# Swapping side chains at a nanobody interface

The target is a bacterial cytoplasmic protein, or possibly one domain of it: MAKRNDATIPLPAESDPDKYRIVFENERVRVYDYKDKPGDKTKLHHHDAFILHTLSPFKRKLTFENGESVVREFKGGETIWSEAQNHIGENVGDTNTHVLIIELK

The starting binder is a nanobody (VHH): QVQLVESGGGLVQAGGSLRLSCAASGSTFSIDVMGWYRQAPGKQRDFLAVIQTSGSTNYADSVKGRFTISRDNAKNTAYLQMNSLKVEDTAVYYCAAPYKWDLLIKYWGQGTQVTVSS

Predicted complex (target, then binder):
Amino acid sequence: MAKRNDATIPLPAESDPDKYRIVFENERVRVYDYKDKPGDKTKLHHHDAFILHTLSPFKRKLTFENGESVVREFKGGETIWSEAQNHIGENVGDTNTHVLIIELK
Amino acid sequence: QVQLVESGGGLVQAGGSLRLSCAASGSTFSIDVMGWYRQAPGKQRDFLAVIQTSGSTNYADSVKGRFTISRDNAKNTAYLQMNSLKVEDTAVYYCAAPYKWDLLIKYWGQGTQVTVSS
Repeated sequence: MAKRNDATIPLPAESDPDKYRIVFENERVRVYDYKDKPGDKTKLHHHDAFILHTLSPFKRKLTFENGESVVREFKGGETIWSEAQNHIGENVGDTNTHVLIIELK
Repeated sequence: QVQLVESGGGLVQAGGSLRLSCAASGSTFSIDVMGWYRQAPGKQRDFLAVIQTSGSTNYADSVKGRFTISRDNAKNTAYLQMNSLKVEDTAVYYCAAPYKWDLLIKYWGQGTQVTVSS
């Protein structure tokens, strides 16, 4: 159900260009360098399925369209998979976020 | 290949306490993050608390100070101590976890009913 209003849900660099910077893209993948600070919160945006690789420790809350949320603390150097989703992200820790997000087209 | 089983729910008077348990079994090496959620009738499932093997925790504002999450890593069991219960805390309580290498929750327990009477 993540795509009911796909035309209205922006991509990460569209919704939060101050936080999501595209650092590589071809016909198969798109890579974001994502950064934020404690208390920062994104707008709702869409991710294709991706690998997340953390470059710093941080604690993040994701809130989905159905209102459910998950909270997780990461160490630097973690590699995590995710299916495609629409979410709002929030830094709920006390350190800056720095992560690479490798989306698969 | 992981099962989560909640226990400890029941009927309790407002102001009382309950302690919920969530035991993980199966391929438990794939579990680092364990969380508690609740769903009241007609409402969406709400995040309550999460704990990692490191001891790192996070709480929803609505329960901070009243609920405490803990875990016994050797038993792969998470606990939710619920104090100062209110009628508004009445819900089905769920334990949940992602795979270690997945961002999204993969495993949910069956839920345990908590009913707080006035």

The site lies mostly on the target's strands. The binder's framework and its CDR1 and CDR2 loops meet the stretch from target E68 to E73, with target K59 alongside. CDR3 pairs its backbone with target W81 and sets two leucines, L103 and L104, against a largely hydrophobic patch.

All structures and binding effects here come from computational prediction, not from laboratory tests. Numbering runs sequentially along each chain and follows no antibody scheme. Each trial alters the reference, meaning the best design so far, and is compared with it.

## Trial 1: L104Q

The predicted binding call for L104Q is a large loss. In the starting design, binder L104 rests against target F64 and Q85. The variant cannot be placed reliably, so its contacts are unknown. In these surroundings, a polar amide may be a poor replacement for leucine's contact with the F64 ring.

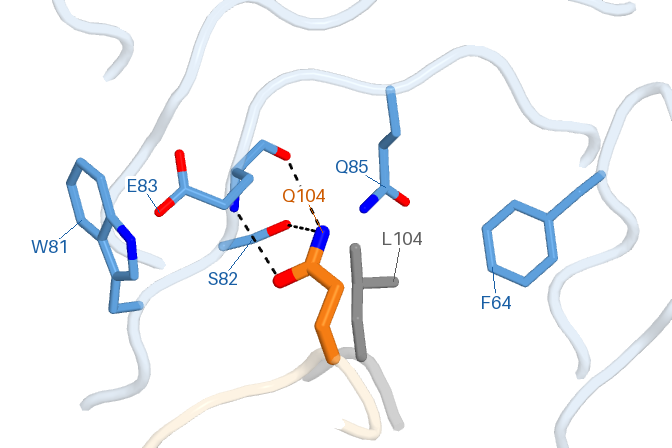
L104Q near target F64, S82, E83 and Q85, with the old side chain gray, the new one orange and target residues blue. Here and below, any dashes link polar atoms that lie close in one sampled model; the description keeps to bonds found in a majority of the models.

## Trial 2: K100L + L104N

With K100L + L104N, the binder is predicted to bind far more weakly than the reference. Binder K100, in CDR3, hydrogen-bonds to target R72 through its backbone, which leucine could also do in principle, while asparagine makes position 104 shorter and polar. No dependable pose emerges, and the two effects cannot be separated.

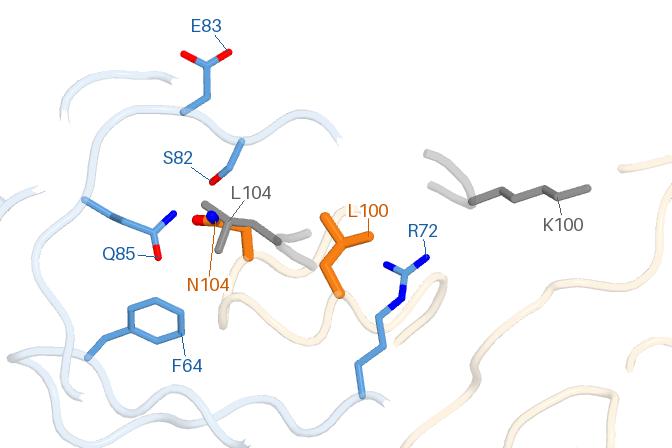
K100L + L104N laid onto the reference pose, near target F64, R72 and Q85.

## Trial 3: L103F

The L103F variant is modelled as a worse binder than the reference. Binder L103 nestles among target F50, L62, F74 and S82, and its backbone pairs with target W81. Phenylalanine keeps the hydrophobic character, yet the variant's placement is uncertain, which suggests that shape matters in this pocket too.

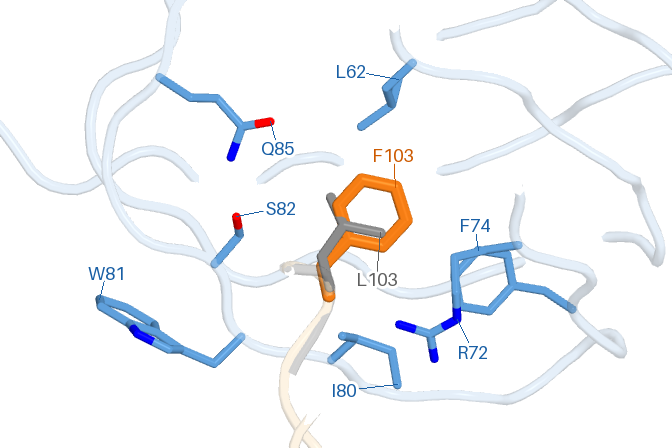
L103F near target L62, F74, W81 and S82.

## Trial 4: S56W + I105R

Given S56W + I105R, predicted binding drops sharply. Binder S56, in CDR2, loses the hydroxyl that bonds to target E73, and I105, in CDR3, trades its nonpolar contact with target V70 for a charged side chain. Either could be costly, and the model offers no trustworthy pose to decide between them.

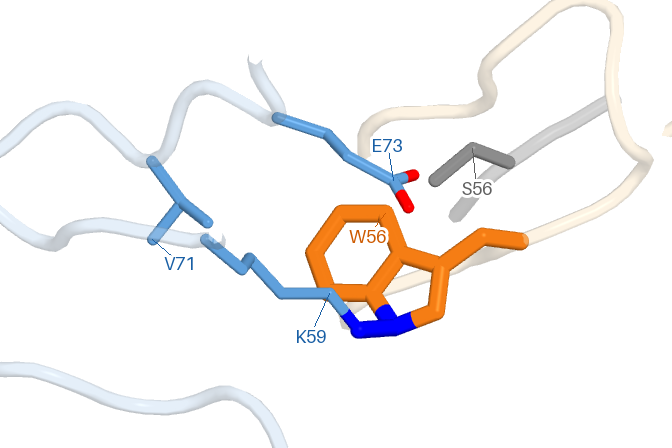
S56W near target K59, V71 and E73.

## Trial 5: V50F + Q52K + L104Y

V50F + Q52K + L104Y severely undermines the predicted interaction. In CDR2, binder V50 touches target V71, and Q52 bonds to the backbone of target E73. The swaps put rings at 50 and 104 and a positive charge near target R72. Crowding and repulsion are both plausible, but the variant's contacts are unresolved.

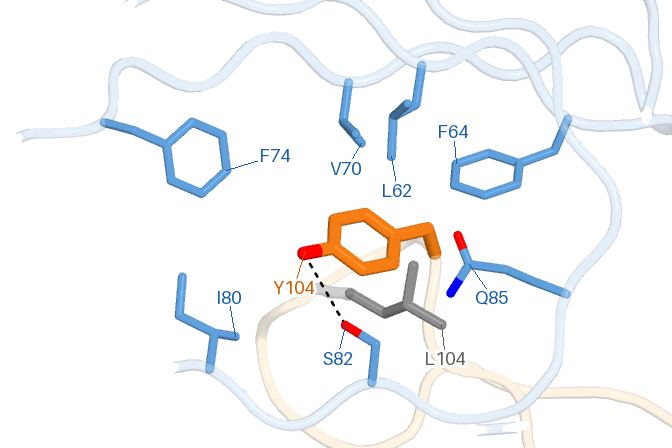
L104Y near target L62, F64, V70 and F74.

## Trial 6: L103S + L104S

The computed call for L103S + L104S is a heavy loss. These binder leucines cover the patch that includes target L62, F64 and F74. Small, polar serines would probably leave much of it bare, and the model finds no convincing placement.

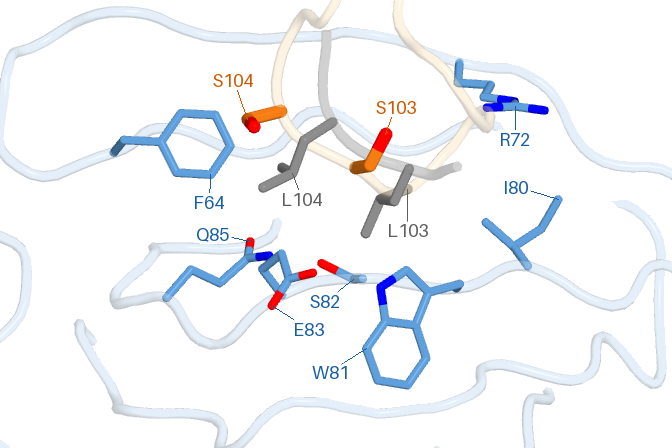
L103S + L104S laid onto the reference pose, near target F64, W81, S82 and Q85.

## Trial 7: S54R + D102L

With S54R + D102L, the binder is expected to bind much more weakly than the reference. Binder S54, in CDR2, only grazes target K75, and the backbone of D102, in CDR3, bonds to target R72. Adding a positive charge and removing a negative one near these basic residues may be unfavorable, though no reliable pose supports the idea.

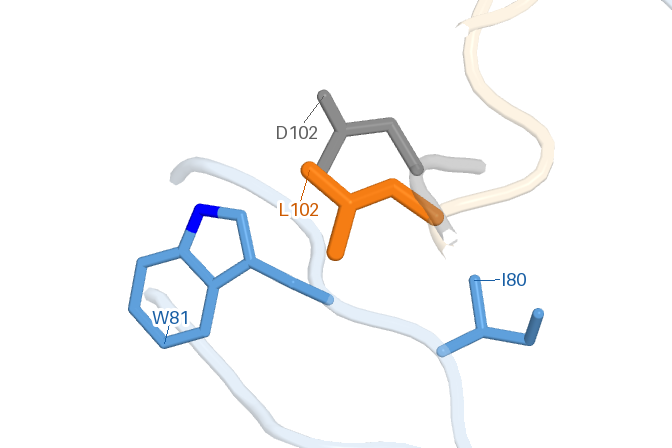
D102L laid onto the reference pose, near target I80 and W81.

## Trial 8: D102E

The D102E variant is predicted to be a better binder than the reference. Binder E102 keeps the backbone bond to target R72 and now also lies against target W81. Its extra methylene probably supplies the reach while preserving the charge. This variant becomes the reference.

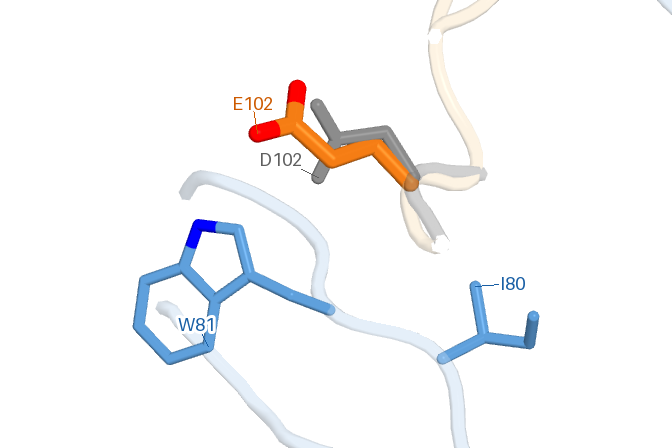
D102E near target I80 and W81.

## Trial 9: V50R + E102Y

Given V50R + E102Y, modelled binding falls steeply. A long, charged side chain replaces the binder's small valine beside target V71, and a ring replaces the glutamate against target W81. The variant has no settled pose, so neither swap can be singled out.

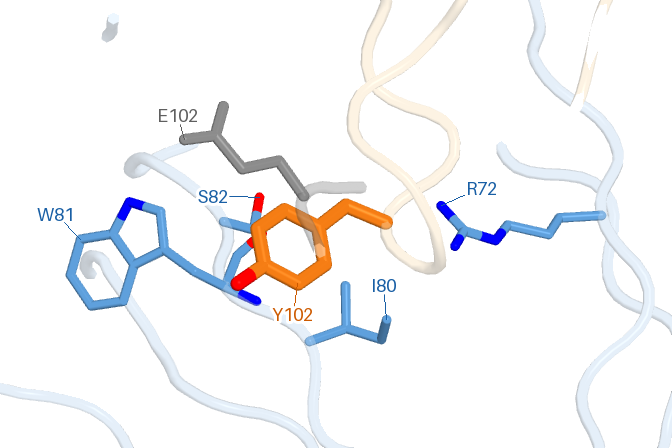
E102Y laid onto the reference pose, near target R72, I80, W81 and S82.

## Trial 10: L103H

L103H badly weakens the predicted interaction. In the current reference, binder L103 contacts target F50, L52, L62 and S82. The variant cannot be positioned with confidence, but histidine's rigid, polar ring seems ill suited to so hydrophobic a pocket.

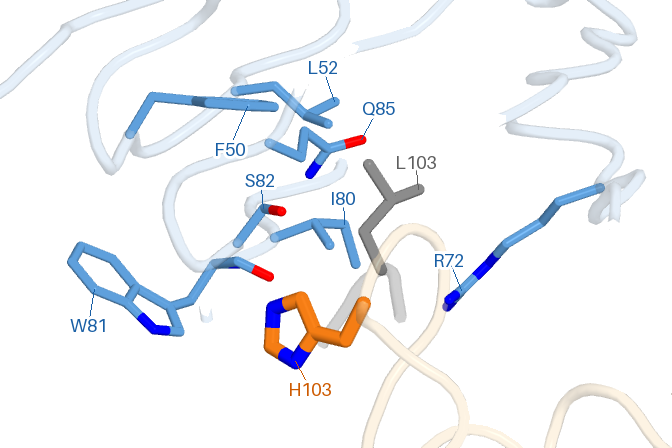
L103H laid onto the reference pose, near target F50, L52, W81 and S82.

## Trial 11: V33F

The predicted call for V33F is a loss. Binder position 33, in CDR1, leans on target R72 both before and after the swap, while binder V50 loses contact with target V71. The larger ring gains no new partner and may push the neighboring surfaces apart.

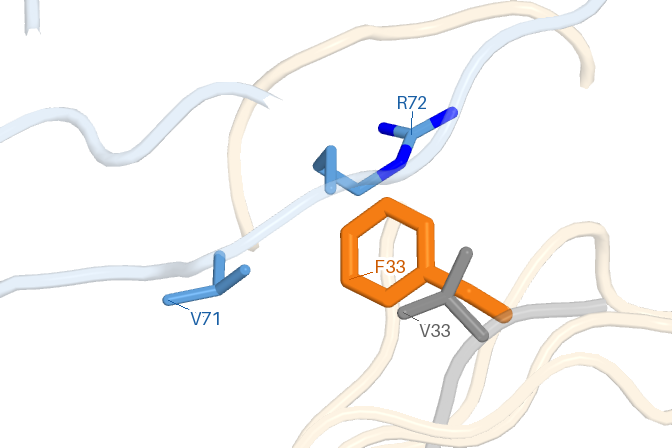
V33F near target V71 and R72.

## Trial 12: T57R + N58D + L103F

With T57R + N58D + L103F, the binder is computed to bind more weakly than the reference. In CDR2, position 57 loses its backbone bond to target K59. Binder D58 forms a salt bridge with K59 but sits near the like-charged target E73.

Binder F103 reaches further, adding target F74, Q85 and H87, while binder V50, S56 and E102 give up their contacts with target V71, E73 and W81, respectively. A more extensive contact in one place need not improve the whole interface.

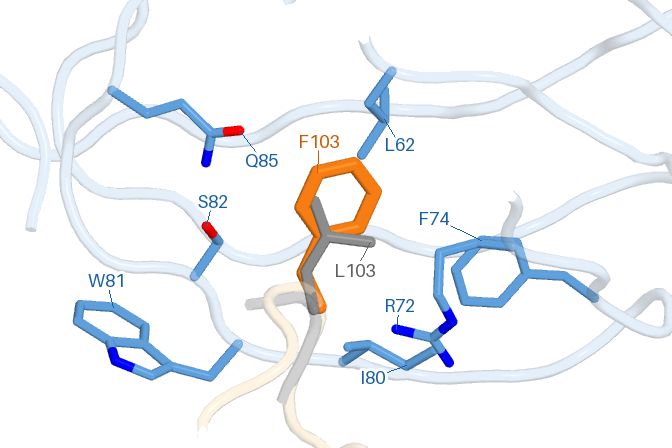
L103F near target L62, R72, F74, S82 and Q85.

## Trial 13: Q52E + L104Q + I105F

The Q52E + L104Q + I105F variant is modelled as a better binder than the reference. Binder E52 keeps the bond to the target E73 backbone and adds a salt bridge with target R72. Q104 leaves target F64 to hydrogen-bond with target S82 and the E83 backbone, while F105 leaves target V70 and just brushes R72. Binder N58 gains bonds to target K59 and E73, as V50, S56 and T57 lose contacts.

L104Q alone is a large predicted loss in trial 1, so its effect appears to depend on its surroundings. No single swap can take the credit, and all three enter the reference.

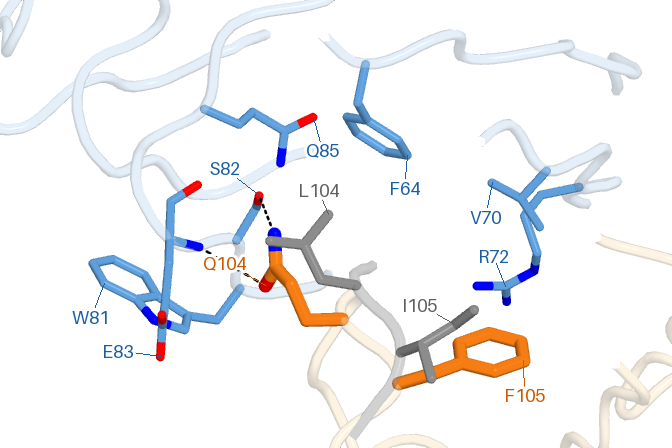
L104Q + I105F near target F64, V70, R72, S82 and E83.

## Trial 14: E52D + S56W + E102S

Given E52D + S56W + E102S, expected binding drops greatly. The shorter binder D52 might not reach target R72, S102 offers target W81 little surface, and W56 adds bulk where serine only skims target E73. These remain guesses, since the pose is undetermined.

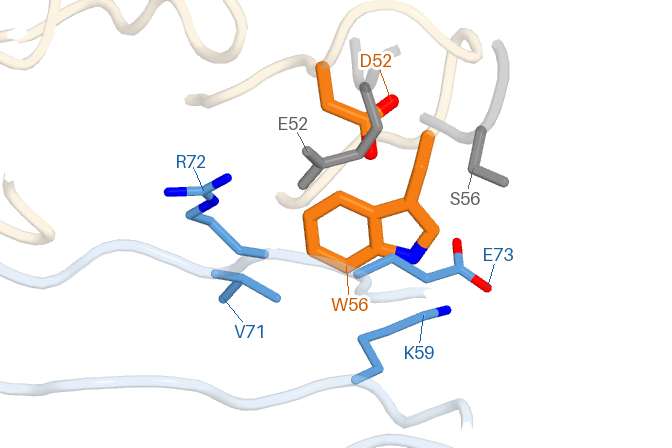
E52D + S56W near target K59, V71, R72 and E73.

## Trial 15: V50Y

V50Y strongly undermines the modelled interaction. Binder V50 now makes only glancing contact with target V71 and R72, but light contact need not mean spare room. The tyrosine variant lacks a credible pose, perhaps because the ring does not fit. Phenylalanine and arginine here also belong to variants that fare badly.

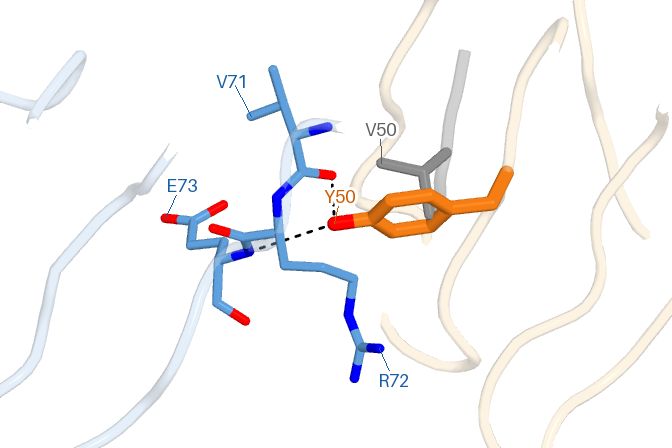
V50Y near target V71, R72 and E73.

## Trial 16: V50I + W101F + L103Y

The predicted call for V50I + W101F + L103Y is a major loss. Binder I50 remains at the edge of contact, and F101 preserves the backbone pairing with target W81. Y103 spreads across target L52, L62, R72, F74, I80 and S82.

Elsewhere, binder E52 loses its salt bridge with target R72, and S56 bonds to target E73 in place of N58. The lost bridge may contribute, but the contacts do not clearly explain so large a drop.

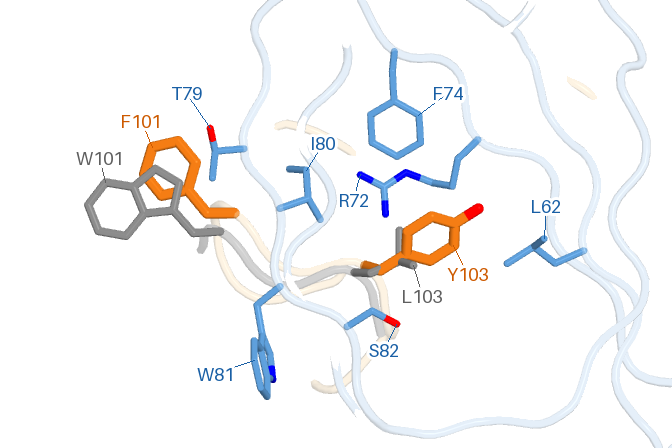
W101F + L103Y near target L62, R72, F74, I80 and W81.

## Trial 17: E102Y + K106Y

With E102Y + K106Y, the binder is predicted to bind far more weakly than the reference. Binder Y102 still touches target W81 and removes a like-charge approach to target E83. However, Y106, in CDR3, gives up lysine's salt bridge with E83 and meets target V70 instead.

The pose shifts, and binder E52 loses its bridge with target R72 while nearing the negative E73. The aromatic contacts seem not to compensate for the lost charge pairs.

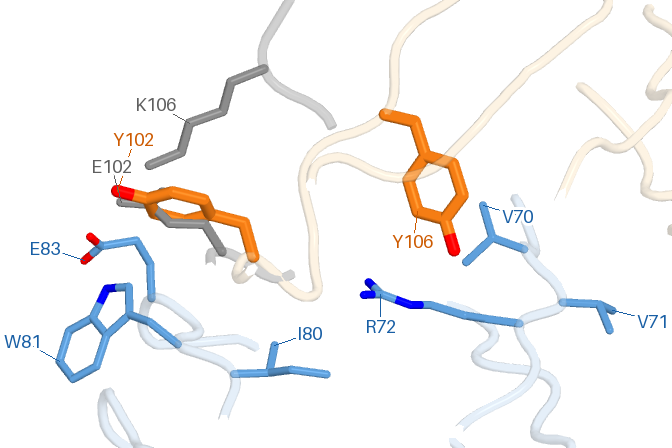
E102Y + K106Y near target V70, R72, W81 and E83.

## Trial 18: S56F + N58Y

The S56F + N58Y variant is computed to be a better binder than the reference. Binder F56 lies across target K59, V71, R72 and E73, where serine made little contact. Y58 gives up asparagine's hydrogen bonds, keeps target V71 and reaches target V92. Binder V33 regains target R72, and framework Y37 engages target E68 and the S69 backbone.

The rings probably help by covering the valines and the nonpolar stems of the charged side chains, though their separate contributions are unknown. Both join the reference.

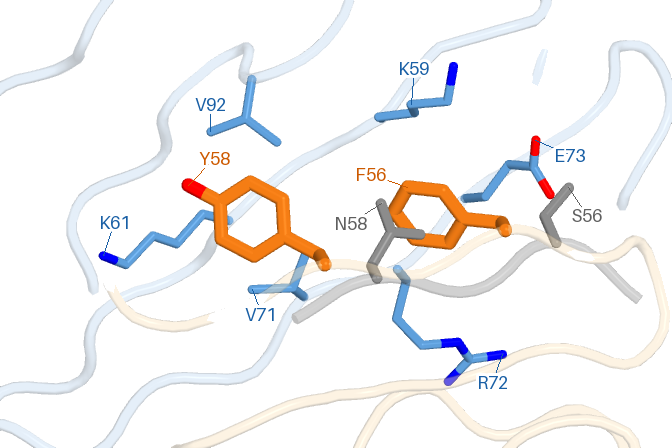
S56F + N58Y near target K59, V71, R72, E73 and V92.

## Trial 19: F56L + Y58N + L103I

Given F56L + Y58N + L103I, predicted binding falls sharply. Binder L56 retains only target E73, and N58 recovers a bond to target K59 but loses V92. I103 keeps its backbone bonds, yet trades target L62 and F74 for I80. Binder Y37 and V50 also lose contacts. Thinner hydrophobic coverage in both loops is a likely cause.

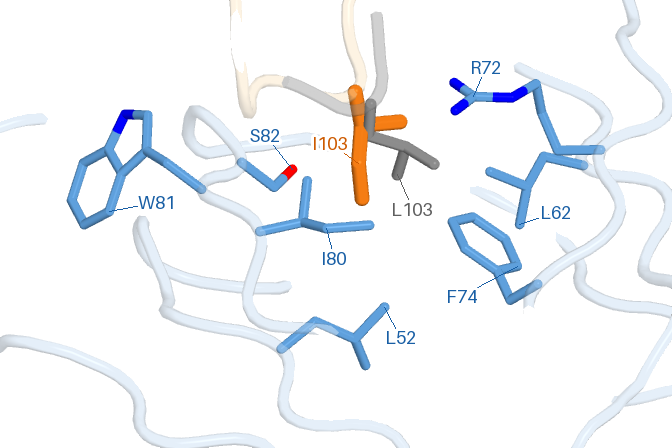
L103I near target L62, F74, I80, W81 and S82.

## The resulting design

The best design comes from trial 18 and carries Q52E + S56F + N58Y + D102E + L104Q + I105F. It has a confidently modelled interface and is predicted to bind far better than the starting nanobody.

Its sequence is: QVQLVESGGGLVQAGGSLRLSCAASGSTFSIDVMGWYRQAPGKQRDFLAVIETSGFTYYADSVKGRFTISRDNAKNTAYLQMNSLKVEDTAVYYCAAPYKWELQFKYWGQGTQVTVSS

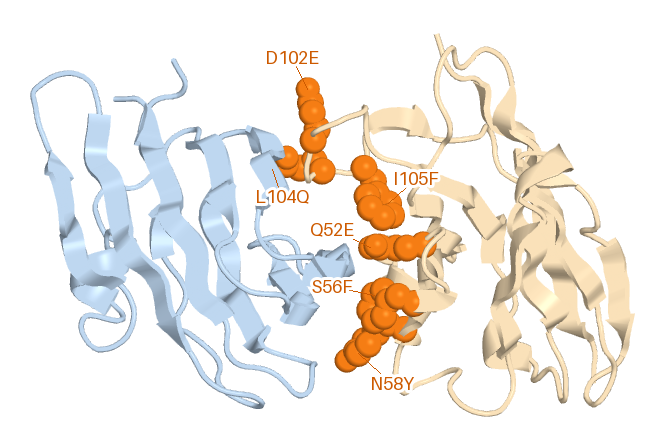
The whole final complex, with the target pale blue, the binder pale orange and side chains that differ from the start as orange spheres.

## What this target wants from a binder

In CDR3, the predictions favor backbone pairing from binder 101 and 103 to target W81, with leucine at 103 against target L62 and F74. Every variant that replaces this leucine fares worse, even when it makes broader contact. Glutamate at 102, reaching target W81, is the only improvement traced to a single swap. Glutamine at 104 suits target S82 and E83 in the design that also carries E52, E102 and F105, but not in the starting one.

In CDR2, the predictions favor phenylalanine at 56 together with tyrosine at 58, covering the surface around target V71. Charge pairs recur across the interface: binder E52 with target R72, binder K106 with target E83, and framework R45 with target E68. Framework Y37 and F47 hold the stretch from target E68 to V71.

The predictions argue against enlarging the binder's valines at 33 and 50, or putting a ring or polar side chain at 103. Tryptophan at 56 and loss of the acid at 102 also warrant caution, although both appear only alongside other swaps.